# Fitting a minibinder to a viral peptidase C39 domain

The surface this binder covered was mostly helical. Leucines and a methionine offered greasy patches, two glycines left low ground along one helix, and glutamates, serines and an arginine supplied polar footholds. It belonged to a viral peptidase C39 domain-containing protein, and the binder had 77 residues. All the structures and outcomes here are model predictions, and none has been checked by experiment.

Target: MKPIRHIQQWDQRSCVAACLLMMTDLEVVQELKEGIDGLYKRSGNIHACCSLMSIPARTVNWPAGQWIAEGGIYLVYAVKETEFHALIVDCRGNEPVVYDPARGWGDGEFVWGDPEPGTGQRSLRGSMYLPAIRFTDKNWYTH

Starting binder: MKNKEEYKKMSKKEGVKALEEALEEQDDDSVIAIKSAHKDFKNPKVKAKFVTELLKKADEDPKDEDLLDLLIDYLAQ

Computed backbone of the complex, before any changes:
């Protein structure tokens, strides 16, 4: 399976753009960062951003149990204190793996399982909402 | 409107001009054809640079704001 590279967001509001960059092999240059992030902030339209980046994706109204059964890579939104935060959940393997673009900002990170005491971790399943975005490029699913 | 093979052969500068003209005229068929056929507009870096330049200009010129809004509608299809 093709590995997902973690991309750390570069400011408080670039989580969506960072998530979408994780879904590409492109060199992360300023023009990409500005174009994706600016388009999302101007439009609020994740599918326009996916189209901009040539990232095949679709909205799914599936519960998280179906993500695990179907396998796949998902962009999800979660409530982080008073704001919505975007992150990637990889369900292609035996256990979901969370790629949180805020990792490295000093905040506690979202995890799929139970948060470990004393770490500041947050429960993703307790904070996320539907619908999610499922990435559909066949190259993610080939061996 | 040009056909897909004509768009494929355009230079980068010609393709940007063709896209700007199609957006200004609200010619959805030409916008779709340019995006799908023009070699440079298949490249996300080229598209992102074009969007970035429109974002910078949109606050200063209502025509550029209209172009950006049309591009967003097109991309959201």
């Amino acid at each position: 399976m093709k590995p997902i590279r973690h991309i750390q967001q570069w400011d408080q509001r670039s989580c969506v753009a960072a998530c979408l960059l994780m879904m590409t092999d492109l060199e992360v240059v300023q023009e990409l960062k500005e174009g994706i992030d600016g388009l999302y902030k101007r439009s609020g339209n994740i599918h326009a951003c996916c189209s901009l980046m040539s990232i095949p994706a679709r909205t799914v109204n599936w519960p998280a149990g179906q993500w695990i059964a179907e396998g796949g890579i998902y962009l999800v939104y979660a409530v982080k204190e008073t704001e919505f935060h975007a992150l990637i959940v990889d369900c292609r393997g035996n256990e979901p793996v969370v790629y949180d673009p805020a990792r490295g900002w000093g905040d506690g990170e979202f995890v799929w399982g139970d948060p470990e005491p004393g770490t500041g971790q947050r429960s993703l399943r307790g904070s996320m909402y539907l619908p999610a975005i499922r990435f559909t490029d066949k190259n993610w699913y080939t061996h | 409107m040009k056909n897909k093979e004509e768009y494929k052969k355009m230079s980068k500068k010609e393709g940007v001009k063709a896209l700007e003209e199609a957006l200004e005229e609200q010619d959805d068929d030409s916008v779709i054809a340019i995006k799908s056929a023009h070699k440079d507009f298949k490249n996300p870096k080229v598209k992102a640079k074009f969007v970035t330049e429109l974002l910078k200009k949109a606050d200063e010129d209502p025509k550029d704001e209209d172009l950006l809004d049309l591009l967003i509608d097109y991309l959201a299809q």

The binder met the target with its fourth and fifth helices. Helix 4 ran from the target's L26 and M53, past L32 and G35, to R42. Helix 5 reached from R42 across L39 to S51 and L52. A script chose the swaps, and each mutant was built from, and compared with, the best design so far, the incumbent.

## Along helix 4

The first mutant, P44->V, was predicted to associate far less readily than the starting design. The binder's P44, early in helix 4, had rested against the target's L26 and M53. With valine there, no reliable binding pose emerged. Proline restricts the backbone and often suits the start of a helix, so it may have provided shape as well as a nonpolar contact.

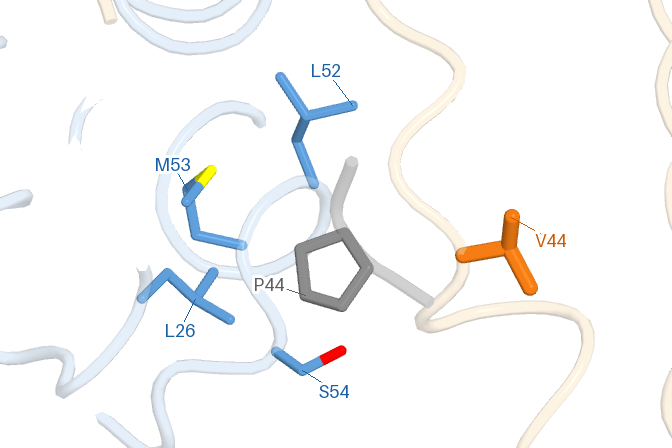
P44->V laid onto the earlier pose near the target's L26, L52, M53 and S54, with the old side chain gray, the new one orange and target residues blue. Here and below, any dashes link polar atoms that lie close in one sampled model; the discussion ignores those that don't recur across predictions.

For L55->Y with D69->V, predicted affinity was severely compromised. The binder's L55 had lain against the target's G38 and R42, while D69, on helix 5, formed a salt bridge with that arginine. The mutant could not be placed with confidence. Tyrosine may have crowded the site, and valine cannot pair with a charge, but their effects were not separated.

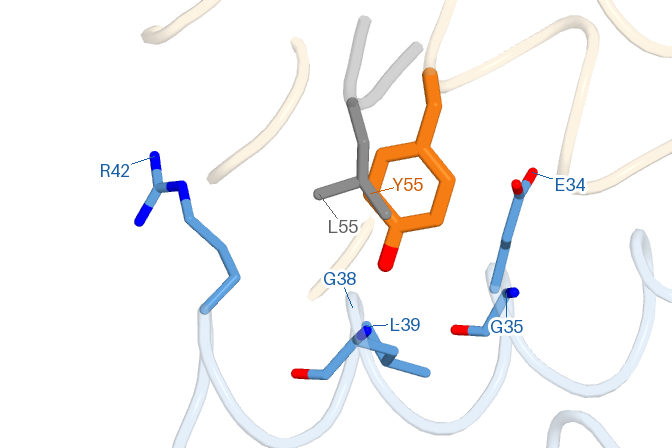
L55->Y overlaid on the earlier pose beside the target's G35, G38, L39 and R42.

Where K47->V was made, predicted affinity climbed. The binder's lysine in helix 4 had touched the target's L52 and hydrogen-bonded to S54 and the backbone of S51 and L52. Valine kept only the L52 contact, while the binder's V51 gained one with the target's L39. Nonpolar packing may have made up for the lost bonds in this setting. This mutant became the incumbent.

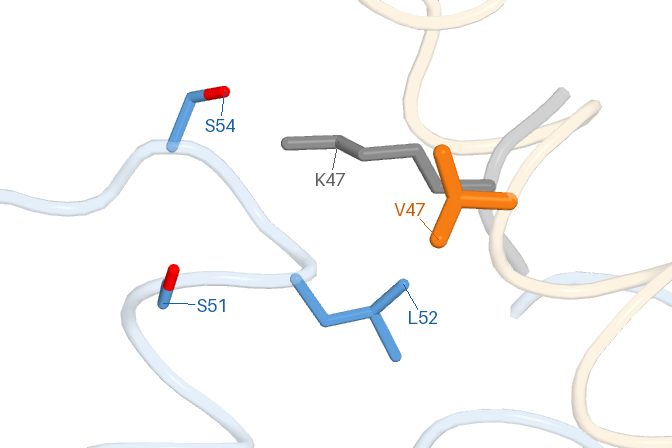
K47->V beside the target's S51, L52 and S54.

The mutant carrying A48->H and T52->R was expected to bind much less readily than the incumbent. In helix 4, the binder's A48 had sat against the target's L32, and its T52 had touched E34 and hydrogen-bonded to the backbone of G35. No convincing pose remained. Both replacements were larger and polar, and either might have held the helix away from the surface.

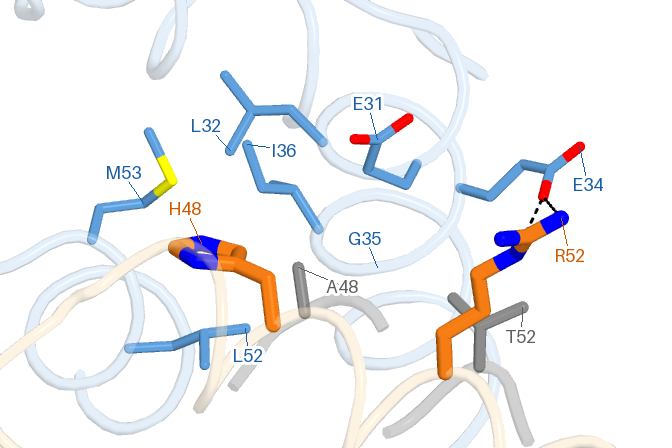
A48->H and T52->R near the target's E31, L32, E34 and G35.

## The periphery and the target's central helix

Computed affinity improved with K35->F and D59->E. The binder's K35, in helix 3, had only grazed the target's S51, and phenylalanine made no lasting contact. Position 59, in helix 4, had no steady partner on the target with either acid. The contacts did not explain the gain, and neither swap could be credited alone. Both were carried forward.

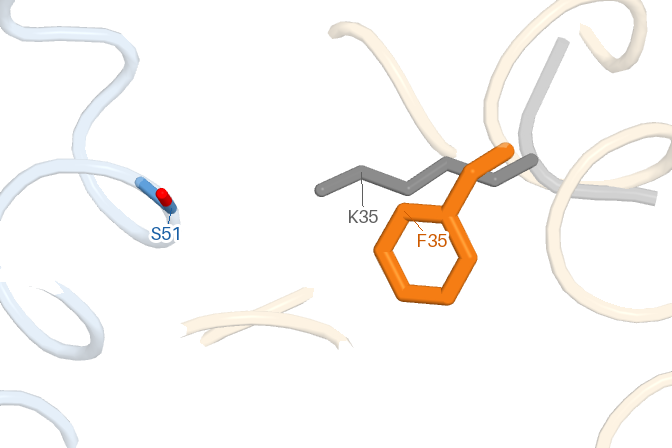
K35->F with the target's S51.

With D69->E, modelled affinity was roughly preserved. The longer acid on the binder's helix 5 formed a salt bridge with the target's R42, just as aspartate had. Both side chains are flexible enough or well enough placed to meet here, apparently, so charge seemed to matter more than length. Without a gain, the incumbent kept D69.

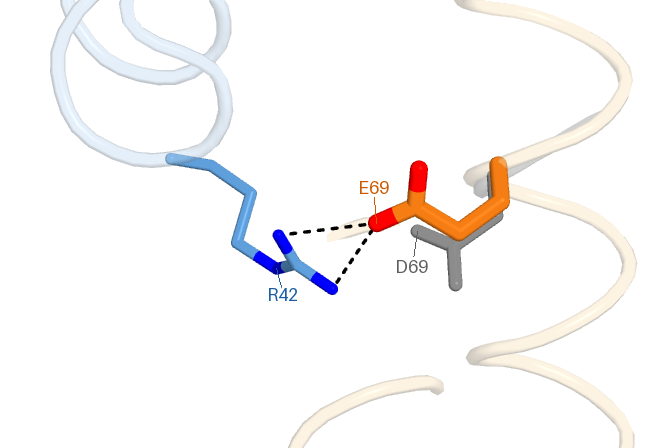
D69->E next to the target's R42.

The I32->E and T52->I mutant was predicted to associate more readily than the incumbent. Binder position 32, in helix 3, stayed out of steady contact. At binder position 52, isoleucine gave up threonine's hydrogen bond but packed against the target's E31, E34 and G35. A branched nonpolar group plausibly suited the exposed glycine and the carbon stems of the glutamates, though the swap was never tried alone. The binder's E65 also lost its salt bridge to the target's R42. Both swaps joined the incumbent.

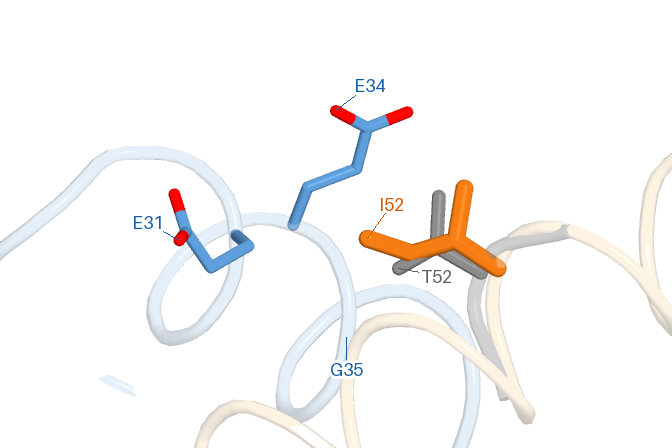
T52->I against the target's E31, E34 and G35.

## The rim near the target's S54

Predicted affinity was badly compromised by K42->G. The binder's K42, in the loop before helix 4, had merely brushed the target's S54, and glycine had no steady contact. The binder's E65 even recovered its bridge to the target's R42. These small changes hardly accounted for the drop, though glycine's flexibility may have loosened the loop that positioned the helix.

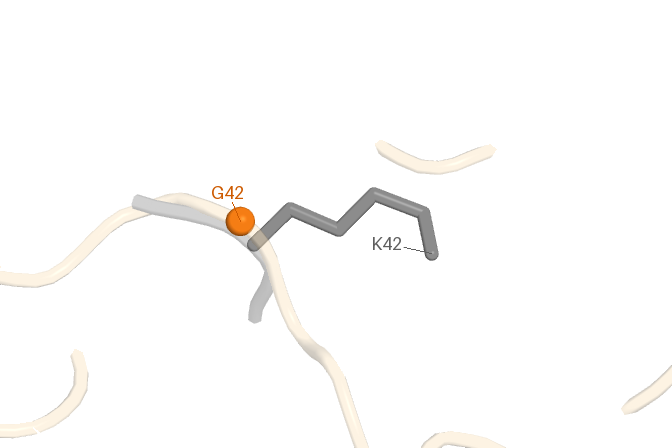
K42->G, with no target residue near enough to be drawn.

When V47->K restored the original lysine, computed affinity rose. Like valine, the binder's K47 touched the target's L52, and it added hydrogen bonds to that residue's backbone and to S54. The binder's L75 gained contact with the target's L52, while V51 lost the target's L39. Four other swaps had accumulated since valine was favored, so the preference apparently depended on the rest of the binder. Lysine was carried forward.

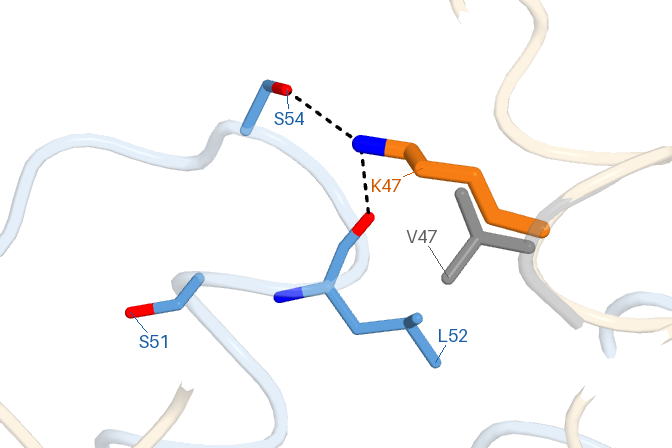
V47->K beside the target's S51, L52 and S54.

## Helix 5 and its neighbors

Combining K45->L and L75->Y gave a mutant predicted to bind far less readily than the incumbent. The binder's K45, in helix 4, had lain against the target's V29 and E31, whereas leucine only skimmed them and L32. Near the end of helix 5, tyrosine kept leucine's contacts with the target's A48, S51 and L52, including a backbone hydrogen bond to S51. New contacts elsewhere did not rescue the pair. Losing a positive charge near the target's E31 may have hurt, as may the ring's bulk.

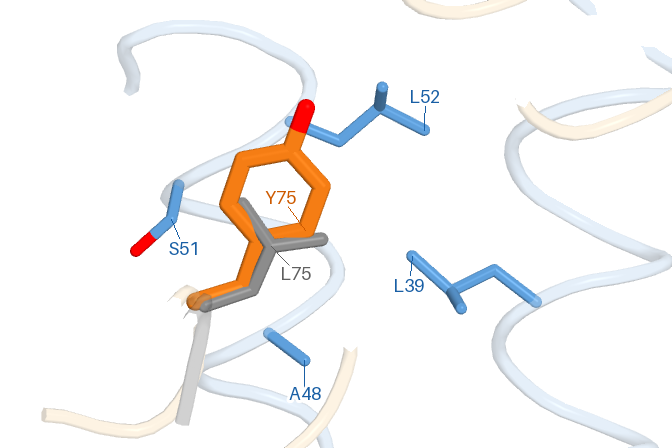
L75->Y near the target's L39, A48, S51 and L52.

For I72->L, predicted affinity was reduced. Both isomers, in the middle of the binder's helix 5, touched the target's L39 and S43. Farther away, the binder's V51 gained the target's L39, but P44 lost the target's M53 and K47 lost its bond to the target's S54. Moving one branch of a side chain may have been enough to alter how the whole binder sat.

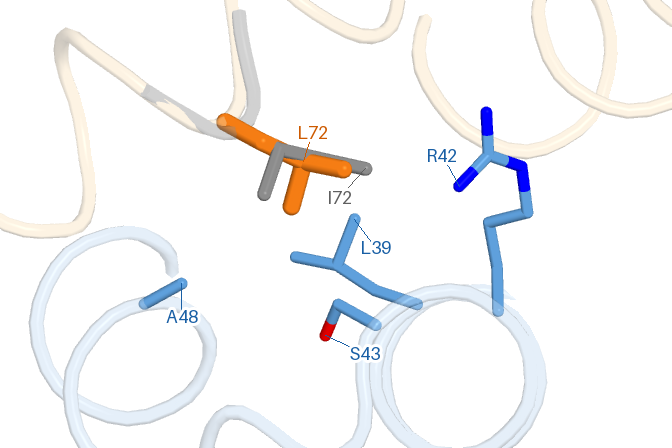
I72->L among the target's L39, R42, S43 and A48.

Where P44->L and I72->M were made together, expected affinity fell steeply. The binder's proline had covered the target's L26 and M53, and its isoleucine L39 and S43, but the mutant had no dependable pose. Both replacements were hydrophobic. Together with the earlier single swaps, this suggested that shape mattered at these positions, although the loss could not be divided between them.

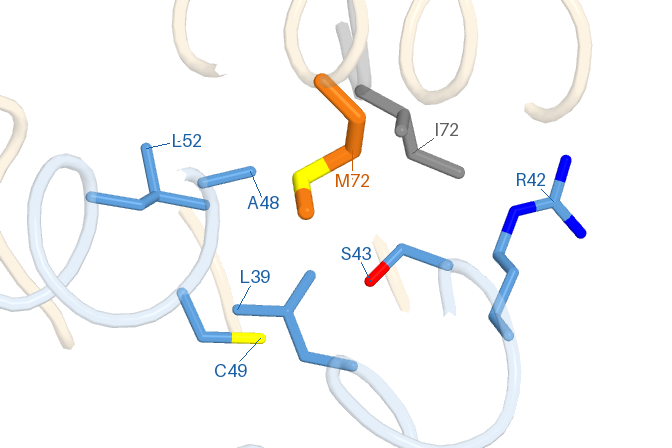
I72->M near the target's L39, S43, A48 and L52.

The L68->D and A76->F mutant was modelled as associating much less readily than the incumbent. In helix 5, the binder's L68 had leaned on the target's R42, and A76 had lightly touched the target's N45 and A48. Neither replacement held a steady contact. The pose shifted, and although helix 4 gained contacts, the binder's D69 lost its salt bridge and I72 left the target's L39 and S43. An acid near an arginine was no guarantee of pairing, and leucine may have better suited the arginine's carbon stem.

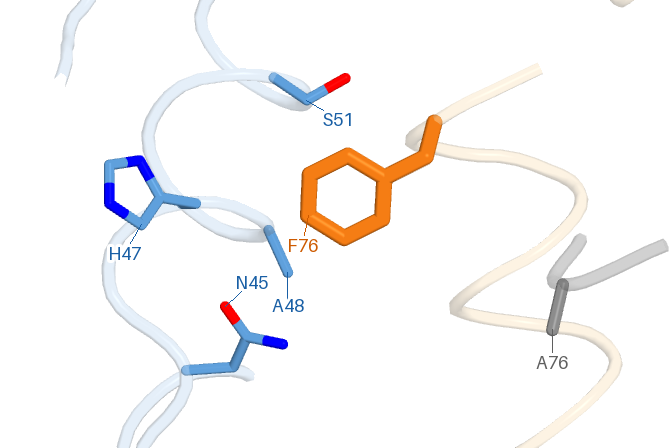
A76->F near the target's N45, H47, A48 and S51, with the old binder laid onto the new pose.

Computed affinity was heavily compromised for L75->Q with A76->L, at the tip of helix 5. Glutamine still touched the target's A48, S51 and L52 and hydrogen-bonded to S51, while the new leucine packed on the target's N45. The binder shifted, its L55 gaining the target's G35, but its P44, K45 and K47 each lost a contact. A polar group by the target's L52, or extra bulk at binder position 76, may have unsettled the pose.

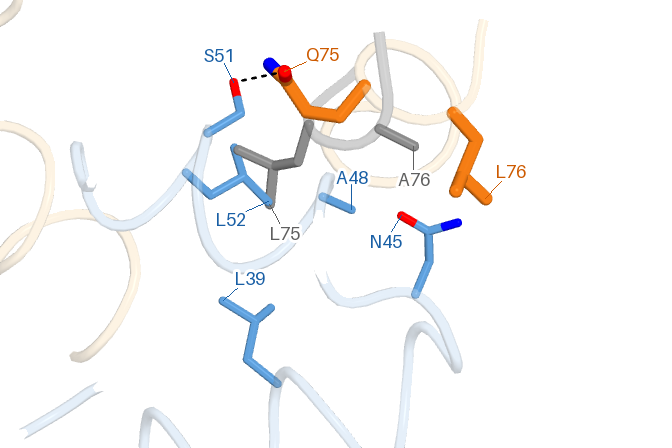
L75->Q and A76->L near the target's N45, A48, S51 and L52.

## Helix 4 against the target's leucines

With A48->Y, predicted affinity dropped sharply. The binder's alanine had touched the target's L32, and tyrosine reached both L32 and L52. However, the binder's P44 lost the target's L26 and M53, and K45 lost the target's V29. The ring probably propped up the start of the helix, a reading consistent with the earlier histidine mutant.

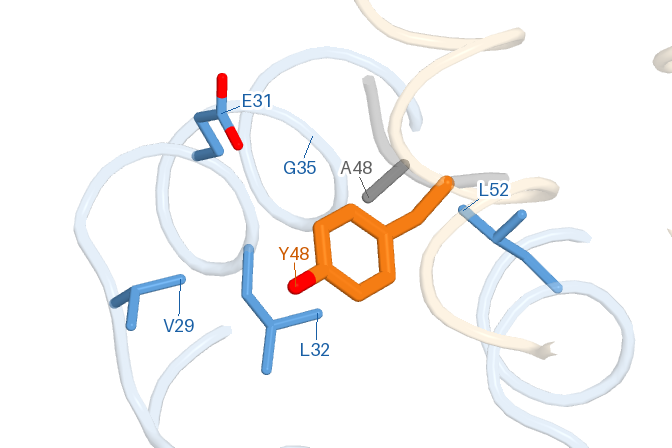
A48->Y among the target's V29, E31, L32, G35 and L52.

The K47->Q variant was predicted to associate far less readily than the incumbent. The binder's lysine had packed on the target's L52 and bonded to its backbone and to S54. Glutamine made neither bond and scarcely reached L52. It seemed to offer neither lysine's polar reach nor the packing that lysine and valine had shared.

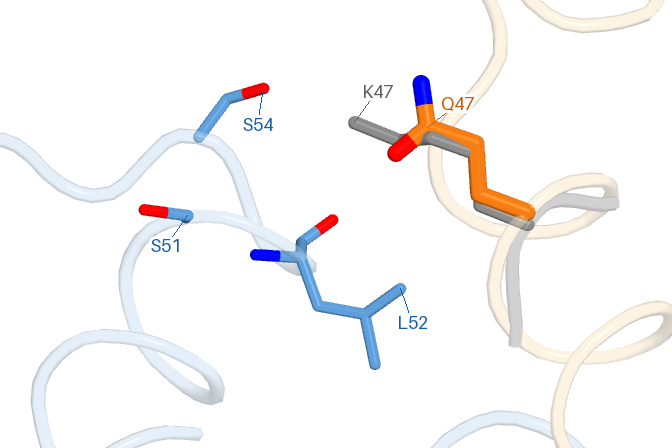
K47->Q beside the target's S51, L52 and S54.

For V51->L, modelled affinity was greatly reduced. The binder's valine, in the middle of helix 4, had touched the target's L52, and leucine added G35 and L39. The extra contacts did not explain the loss, though the larger side chain may have been squeezed into a space that fitted valine.

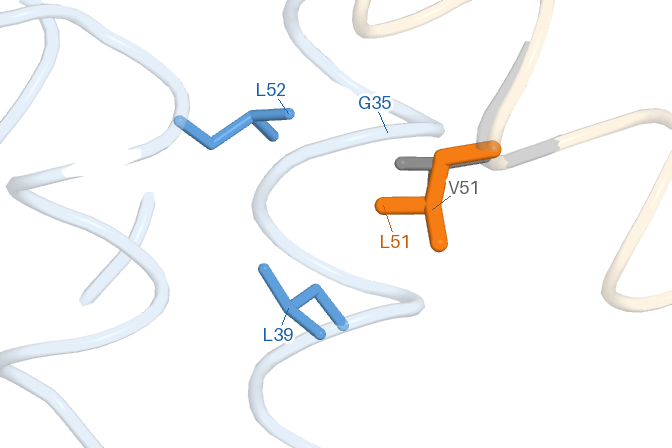
V51->L among the target's G35, L39 and L52.

## The whole interface

The best design was the incumbent established by V47->K. It differed from the start by I32->E, K35->F, T52->I and D59->E, had a confidently modelled interface, and was predicted to bind far better.

Final binder: MKNKEEYKKMSKKEGVKALEEALEEQDDDSVEAIFSAHKDFKNPKVKAKFVIELLKKAEEDPKDEDLLDLLIDYLAQ

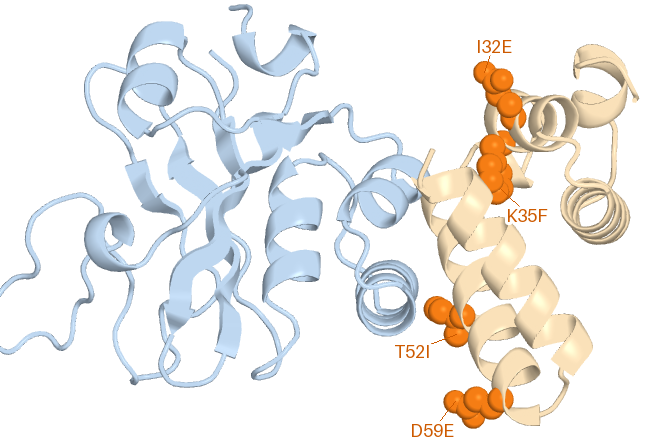
The final complex, with the target pale blue, the binder pale orange and side chains that differ from the start shown as orange spheres.

The predictions favored a close, compact fit along the binder's helix 4: proline at 44 against the target's L26 and M53, a small alanine at 48 against L32, and valine at 51 against L52. The best design also placed isoleucine at 52 over the target's G35 and lysines at 45 and 47 near the target's E31 and S54, although the preference at 47 depended on context.

Around the target's R42, they favored an acid at binder position 69, either aspartate or glutamate, with leucines at 55 and 68. Helix 5 did best with isoleucine at 72 on the target's L39, leucine at 75 by the target's L52 and alanine at 76. Support for binder positions 45, 52, 55, 68, 75 and 76 came only from paired swaps, so those preferences were less certain.

The predictions argued against added bulk at binder positions 48 and 51, replacing P44, glutamine at 47 and glycine at 42. On this surface, a side chain that fitted the available space was generally favored over one that simply touched more of the target.